# Shaping a minibinder against RecX

The target is the regulatory protein RecX from Enterobacterales.

Target sequence: MSDTTERTRHAKLLERATRILAMRDHSEAEFRRKLVQSSERAARFAKSETPPEPPSAEELDKVVDWCYQHGWLDDAHFAERYLAGRSRKGYGPQRIRQELGQKGVEKSLIDEALSAAEIDWQSQAFNLAERKFGHPLPTAWEQKVKVQRYLMTKGFYMEDIRAIYENFGH

Starting binder: QSLADIRASFAESFLELMDDLKAKARSSDSDDDDDDGDGDDDDTRERARAAVKRFLAFYRALLEELAQ

This is the structural model for those sequences.
């Protein structure tokens, strides 16, 4: 592969990277997938009789390194911001852990983000339940089960859910 | 090679960004489901403004990288 061709391919990958990262923060794993997907999409619409080859691992690593040099990729920072946004939307810690894992963030970084955030998950669950079911929360057993089920689907741990009725039920 | 080529590349890349923002606003079932979105028009505008701001900074860094 000629030096000019290599530079042209690199420039196109850098361009794609800027558009992907402009949209939002990404984990490294999600960014790599999108960069490959964006390149494959462009190859399908190329006018050339022989579409360009997919990016190699070395070409992807070069772009990823460039992004790290500029501070545009940071899985710890991504996890922190993701957690803050999802918690504000009413999701609990069990679900947020699952989502960050699916995005390729390492477990240690997920644990660090959850610990550093110092979120009172019992209070979060209580506030969410009141928004959904009203104030005061229902006291009838069947209605309590509905509250607990709703909070479990949002990803709160049963320990935190159970604490709502012990700490806030008065 | 020329200033016209640089302007065309920037314009094409910017229009692709606008298309991506438009597509994201239309698609509710994407894997990229935006965590920042909460249905407020001001939040949508703020996300678009932030995306354009980041794009301009990133494209400047791109041009510096290619000048080396």
């Amino acid at each position: 592969m000629s030096d000019t061709t290599e530079r042209t391919r690199h420039a196109k990958l850098l361009e794609r990277a800027t558009r992907i990262l402009a949209m939002r923060d990404h984990s490294e794993a999600e960014f790599r997938r999108k960069l490959v997907q964006s390149s494959e999409r462009a190859a399908r619409f190329a006018k050339s009789e022989t579409p360009p080859e997919p990016p190699s691992a070395e070409e992807l690593d070069k772009v990823v390194d460039w992004c790290y040099q500029h501070g545009w990729l940071d899985d710890a920072h991504f996890a922190e911001r993701y957690l803050a946004g999802r918690s504000r939307k009413g999701y609990g810690p069990q679900r947020i852990r699952q989502e960050l894992g699916q995005k390729g963030v390492e477990k240690s970084l997920i644990d660090e983000a959850l610990s550093a955030a110092e979120i009172d998950w019992q209070s979060q669950a209580f506030n969410l339940a009141e928004r959904k079911f009203g104030h005061p929360l229902p006291t009838a057993w069947e209605q309590k089960v509905k509250v607990q089920r709703y909070l479990m689907t949002k990803g709160f741990y049963m320990e935190d859910i159970r604490a709502i009725y012990e700490n806030f039920g008065h | 090679q020329s200033l016209a080529d640089i302007r065309a590349s920037f314009a094409e890349s910017f229009l692709e960004l606008m298309d991506d923002l438009k597509a994201k606003a239309r698609s509710s079932d994407s894997d990229d489901d935006d965590d920042d979105g909460d249905g407020d028009d001001d939040d949508t505008r703020e996300r678009a403004r932030a995306a354009v701001k980041r794009f301009l900074a990133f494209y400047r860094a791109l041009l510096e990288e290619l000048a080396q």

All structures and binding effects here are computed predictions, not experimental findings.

## The two helices

The first candidate changes the binder from S to R at position 9 and D to Y at position 36, and is predicted to enhance affinity. On the first helix, S9 only grazes target E15, whereas the longer, positive R9 forms a salt bridge with it. In the loop, Y36 trades a faint contact with target K89 for a place against target Y82 and G85. Either change could be responsible, and both enter the baseline, the best design so far.

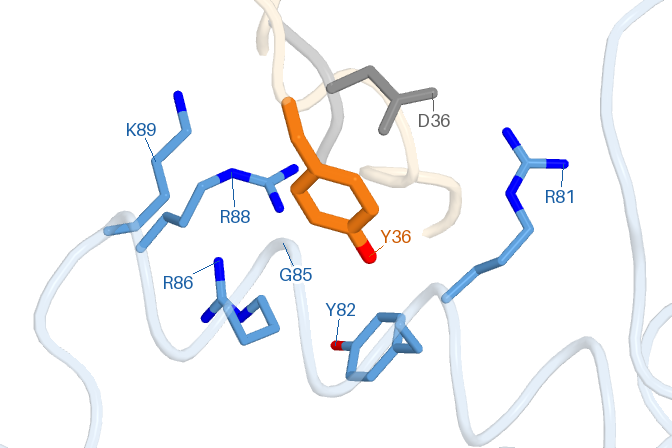
D to Y at position 36 near target Y82, G85 and K89, with the old side chain gray, the new one orange and target residues blue. Only one of the repeated predictions is pictured each time, with dashes for its possible hydrogen bonds; some don't hold up in repeat predictions, and the text doesn't count them.

With S to D at position 13, F to W at position 55 and L to V at position 66, the binder likely ranks far below the baseline. Position 13 gives up a hydrogen bond to target R19 and brings a negative charge near target E15, probably causing repulsion. Binder W55 meets target T18 and A22 instead of R19, while V66 still reaches target A11. The changes are dropped.

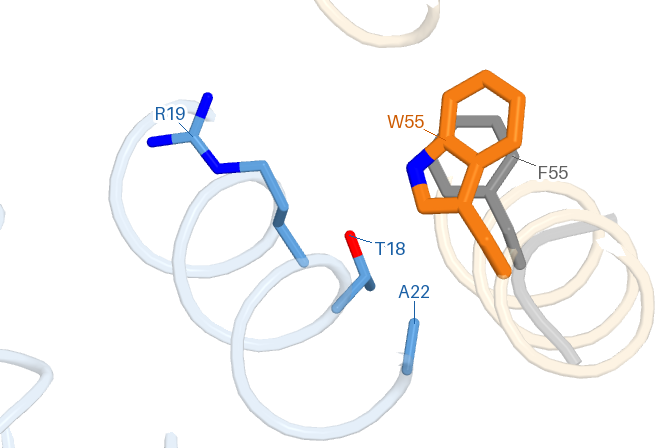
F to W at position 55, with target T18, R19 and A22.

If L to I at position 62 and E to H at position 65 are made, the binder is expected to bind worse. Branched I62 exchanges target E15 for W72, and H65 hydrogen-bonds to target H10 but leaves L14. Contacts elsewhere both form and break, so no single cause stands out. The baseline stays.

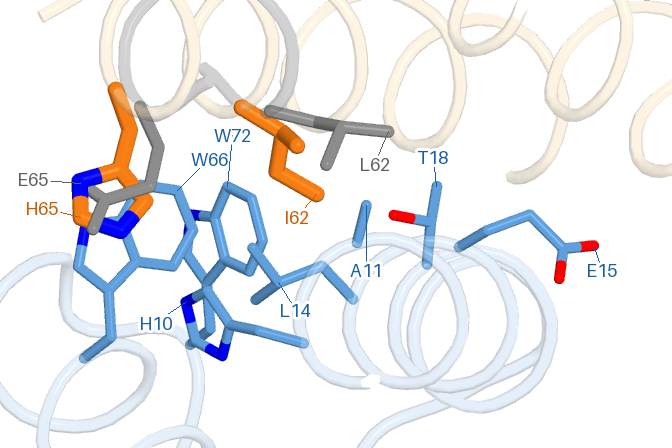
L to I at position 62 and E to H at position 65, with target H10, L14, W66 and W72.

Changing Y to F at position 59 and A to G at position 61 badly hurts predicted binding. In the baseline, Y59 brushes target E15 and T18, and A61 rests on target W72. The candidate has no reliable bound structure to interpret, although glycine removes a contacting methyl group and generally destabilizes helices. Neither change is kept.

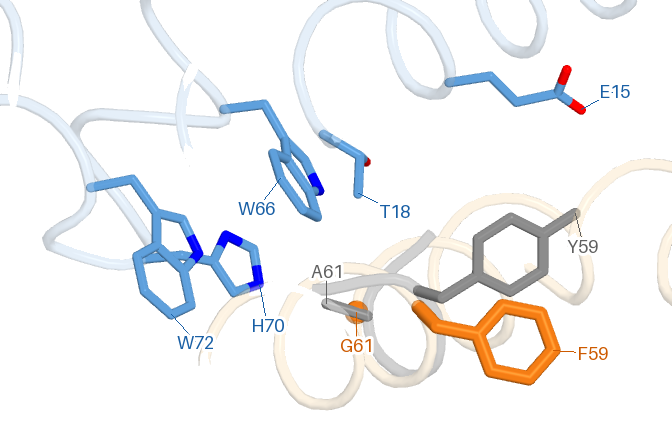
Y to F at position 59 and A to G at position 61, with target E15, T18 and W72.

The binder is next altered by D to E at position 31 and R to M at position 54, and its modelled grip is greatly loosened. Binder D31 has no lasting contact, but R54 hydrogen-bonds to the backbone of target A22 and M23. Methionine's side chain cannot donate those bonds, a plausible cause, though the candidate cannot be placed on the target with confidence. It is discarded.

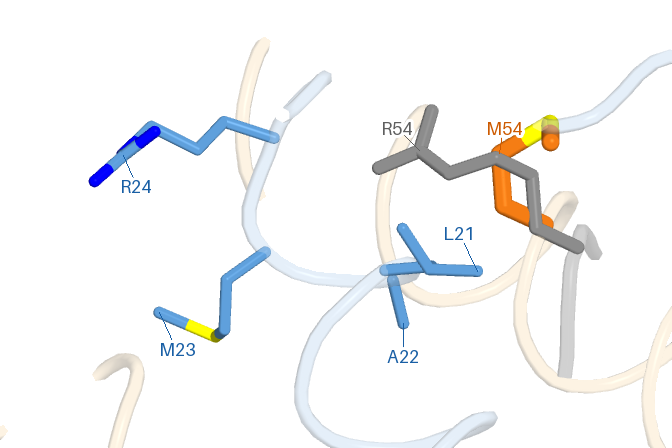
R to M at position 54, with target L21, A22, M23 and R24.

The pairing of L to F at position 17 and F to I at position 58 is predicted to be affinity-enhancing. Where L17 touches only target M23, the broader F17 spans target R19, A22 and M23. The smaller I58 releases target A22 but keeps T18, L21 and W72, and binder F55 settles against target T18 and A22. Shifting bulk between the helices may improve the fit. Both changes join the baseline.

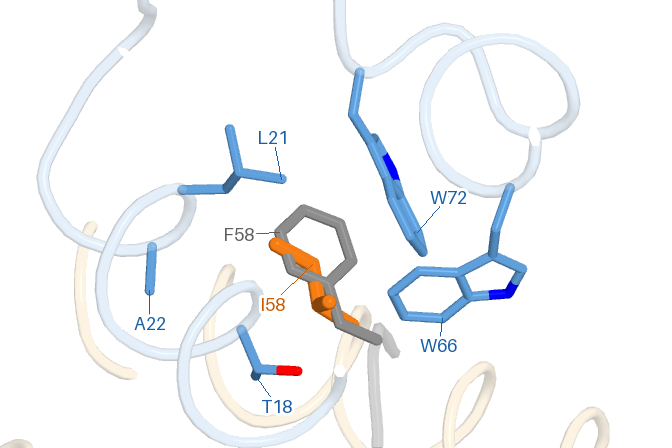
F to I at position 58, with target T18, L21, A22 and W72.

With S to N at position 13, E to L at position 16 and D to E at position 43, the candidate is predicted to outrank the baseline. N13 keeps the hydrogen bond to target R19 and adds one to target E15, as suits an amide that both accepts and donates. L16 gives up a salt bridge with target R19 but still lies along it. Position 43 makes no steady contact in either form. All three are carried forward.

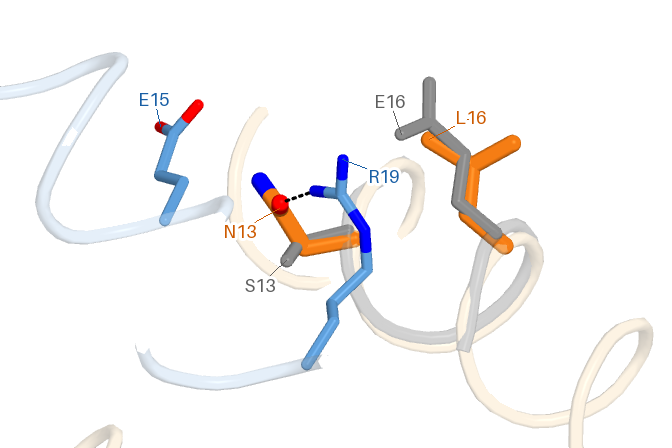
S to N at position 13 and E to L at position 16, with target E15 and R19.

If R to E at position 9, N to W at position 13 and E to F at position 65 are made, the binder is expected to bind far worse. E9 pairs with target K12 instead of E15, W13 loses the hydrogen bonds to target E15 and R19, and F65 leaves target W66 for R7, H10 and A11. The whole binder shifts, perhaps because its polar links to target E15 help hold it in register. The baseline stands.

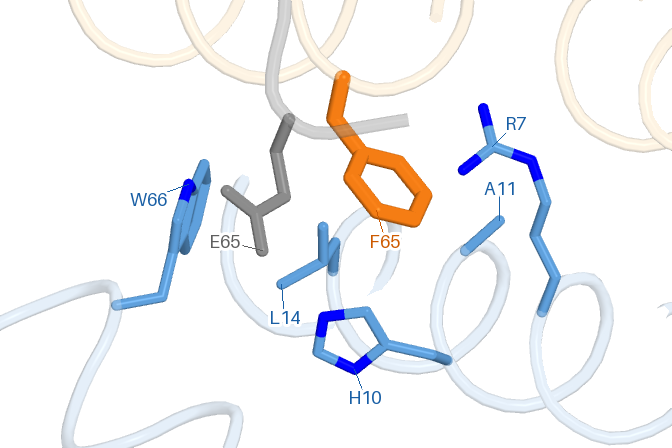
E to F at position 65, with target R7, H10, A11, L14 and W66.

## The loop and the helices beside it

Changing S to G at position 30 and Y to N at position 36 is about neutral for predicted binding. Binder S30 and Y36 only skim target R86 and R88, respectively, and their replacements hold no steady contact. Such slight contacts seem dispensable. The changes are not adopted.

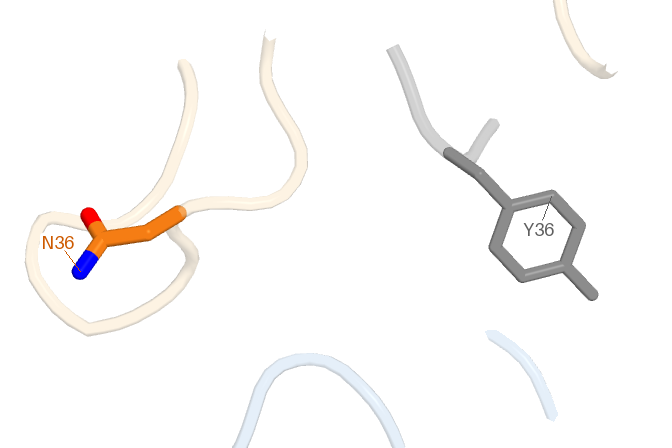
Y to N at position 36, with the old binder overlaid on the new pose and no target residue close enough to draw.

Altered by D to R at position 34 and E to R at position 65, the binder has a much looser modelled grip. Previously unengaged, position 34 now puts a positive charge near target R86. R65 keeps target W66 but loses L14, and binder N13 loses its hydrogen bond to target E15. Repulsion and lost contacts may both contribute. The candidate is set aside.

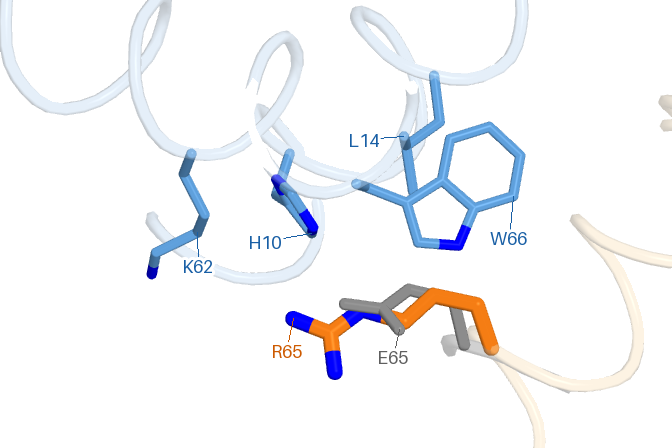
E to R at position 65, with target H10, L14, K62 and W66.

The prediction for K to Y at position 24, Y to F at position 36 and R to W at position 54 is roughly affinity-neutral. Y24 stays on target M23 and removes a like charge near target R24, while F36 finds target R131. W54 retains target A22 without arginine's backbone hydrogen bonds, so those bonds appear replaceable, at least in this company. The baseline is unchanged.

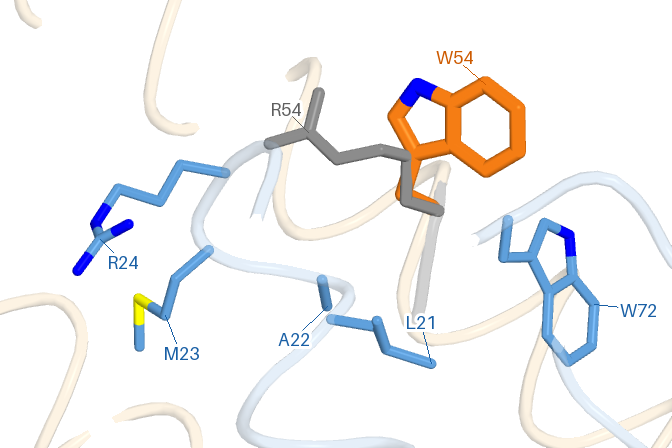
R to W at position 54, with target A22, M23 and R24.

With F to W at position 17 and L to H at position 62, the binder is predicted to rank far below the baseline. Both positions keep their target partners, so contacts explain little, though binder R54 moves its hydrogen bonds to the backbone of target L21 and R24. Polar histidine may suit the nonpolar target L14 and W66 poorly, or tryptophan may be too bulky. Both are rejected.

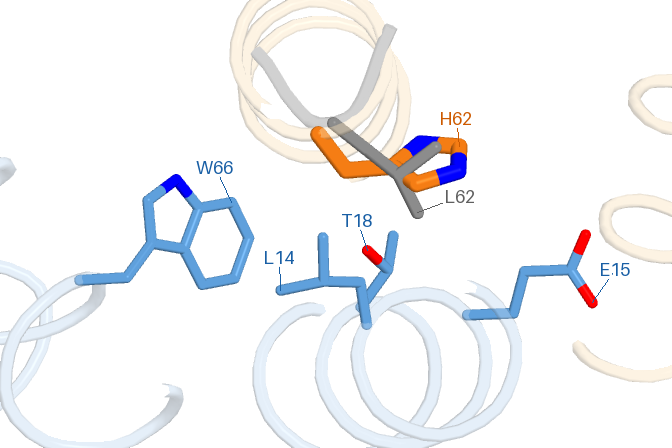
L to H at position 62, with target L14, E15, T18 and W66.

If L to F at position 21 and D to P at position 33 are made, the binder is expected to bind about equally well. F21 touches target M23 as leucine does, and P33 gives the loop a contact with target Y82. Binder D20 replaces K24 against target M23, suggesting an even exchange. Neither change is retained.

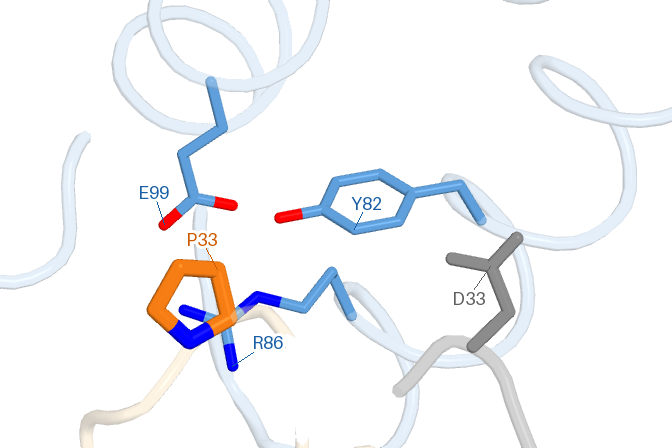
D to P at position 33 near target Y82, R86 and E99, with the old binder overlaid on the new pose.

Changing D to A at position 32 and D to E at position 33 is essentially neutral for computed binding. A32 loses glancing contacts with target R24 and K89. Salt bridges form from binder E33 to target K103 and from binder D35 to target K89, but such pairs may be worth little on a presumably flexible loop. The baseline remains.

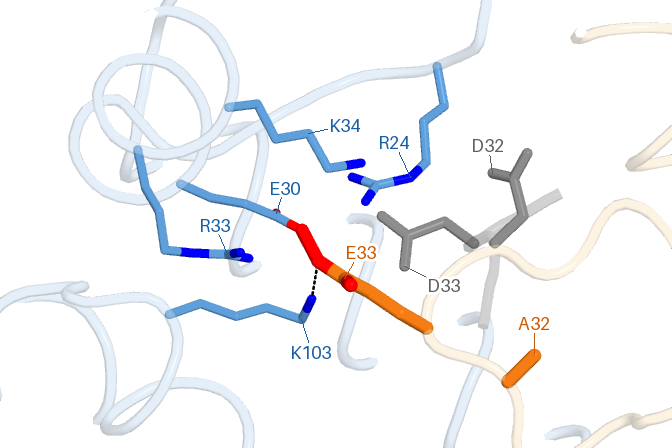
D to A at position 32 and D to E at position 33 near target R24 and K103, with the old binder overlaid on the new pose.

When the binder is altered by N to G at position 13 and L to H at position 66, its predicted grip weakens sharply. G13 has no side chain to hydrogen-bond with target E15 and R19, and may loosen the helix. H66 keeps target A11 but loses L14. Either loss could matter, and both changes are dropped.

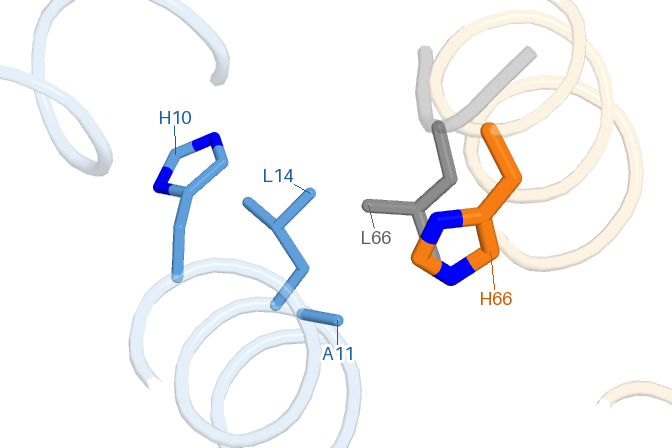
L to H at position 66, with target H10, A11 and L14.

## Around target residues 18 to 24

Together, Y to D at position 36 and F to H at position 55 are predicted to be strongly affinity-reducing. Position 36 merely swaps a faint contact with target R88 for one with K89, while H55 keeps target A22 but loses T18. Since other replacements at position 36 are tolerated, the smaller, more polar ring at 55 is the likelier cause. The baseline stays.

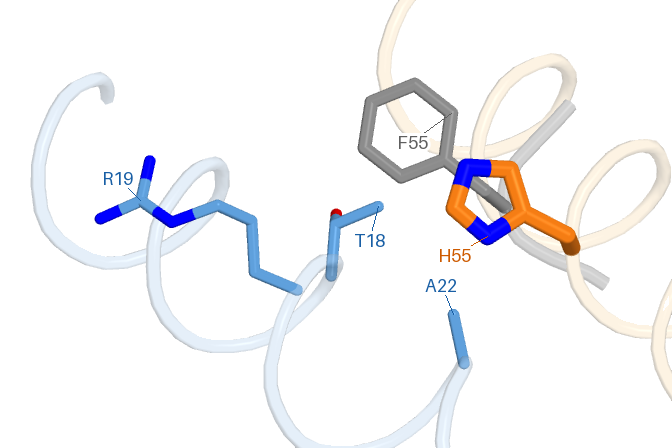
F to H at position 55, with target T18, R19 and A22.

With F to Q at position 17, D to E at position 32 and F to H at position 55, the candidate falls far below the baseline in predicted binding. Q17 keeps target R19 but leaves A22 and M23, H55 again loses target T18, and E32 has no steady partner. The binder shifts, and its R9 salt bridge to target E15 breaks. Polar residues probably cover this patch less well than phenyl rings. Nothing is kept.

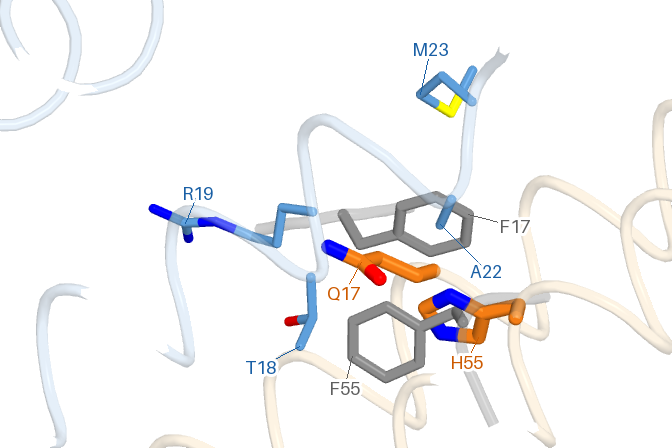
F to Q at position 17 and F to H at position 55, with target T18, R19, A22 and M23.

If L to V at position 16 and F to W at position 17 are made, the binder is expected to bind far worse. The shorter V16 no longer reaches target R19, and W17 lies against target E15 and R19, away from A22 and M23. As the binder shifts, its R9 and N13 lose their links to target E15. Tryptophan at 17 again accompanies a large loss, though neither candidate isolates it. These changes are discarded.

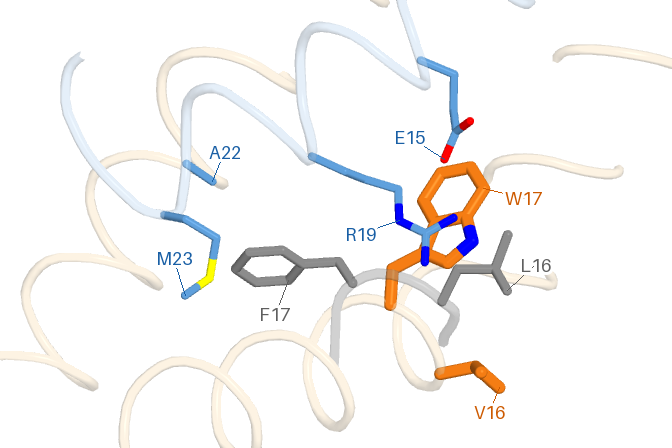
L to V at position 16 and F to W at position 17, with target E15, R19, A22 and M23.

The binder is altered by D to T at position 33 and D to Y at position 34, and its modelled grip stays much as it is. Neither aspartate has a steady partner, whereas T33 meets target Y82 and Y34 meets target R24. These added loop contacts bring no evident benefit, so the baseline stands.

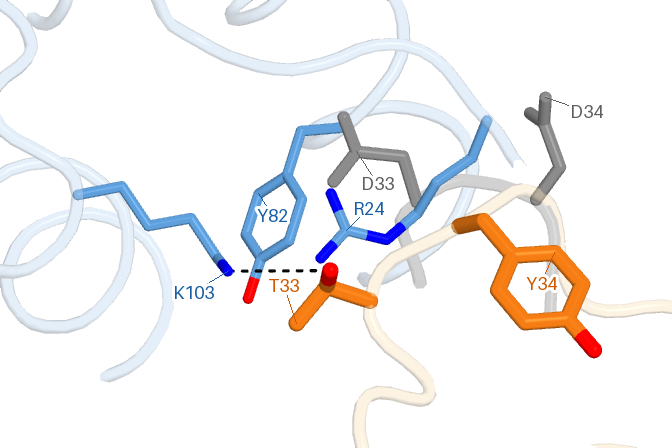
D to T at position 33 and D to Y at position 34 near target R24, Y82 and K103, with the old binder overlaid on the new pose.

## The whole interface

The best design overall is: QSLADIRARFAENFLLFMDDLKAKARSSDSDDDDDYGDGDDDETRERARAAVKRFLAIYRALLEELAQ

It differs from the start by carrying R9, N13, L16, F17, Y36, E43 and I58. It is predicted to bind far better than the starting binder, and its interface is modelled with confidence.

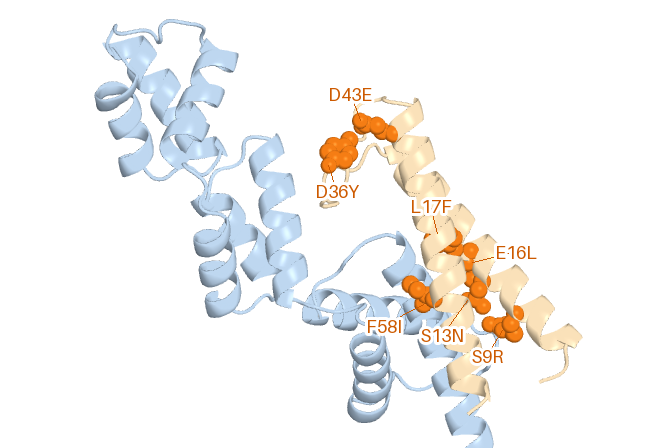
The final complex, with the target pale blue, the binder pale orange and side chains that differ from the start as orange spheres.

Because every candidate combines changes, preferences at single positions are inferences. On the binder's first helix, the predictions favor a positive residue at 9 facing target E15, and a neutral amide at 13 bridging target E15 and R19. They also favor leucine at 16 along target R19, and phenylalanine at 17 across target R19, A22 and M23.

On the second helix, they favor a largely nonpolar face: F55, I58 and Y59 around target T18, A61 against target W72, and L62 and L66 near target L14. Binder E65, lying over target L14 and W66, is preferred to each alternative tried. Position 54 can meet target A22 with arginine or, in one combination, tryptophan.

The predictions argue against glycine at helical contact sites, polar replacements at binder positions 17, 55, 62 and 66, tryptophan at 13, 17 or 55, and new like charges beside target E15 or R86. Extra loop contacts appear to offer little. What they favor most is a close nonpolar fit along the target from L14 to M23, with matching polar partners for its E15 and R19.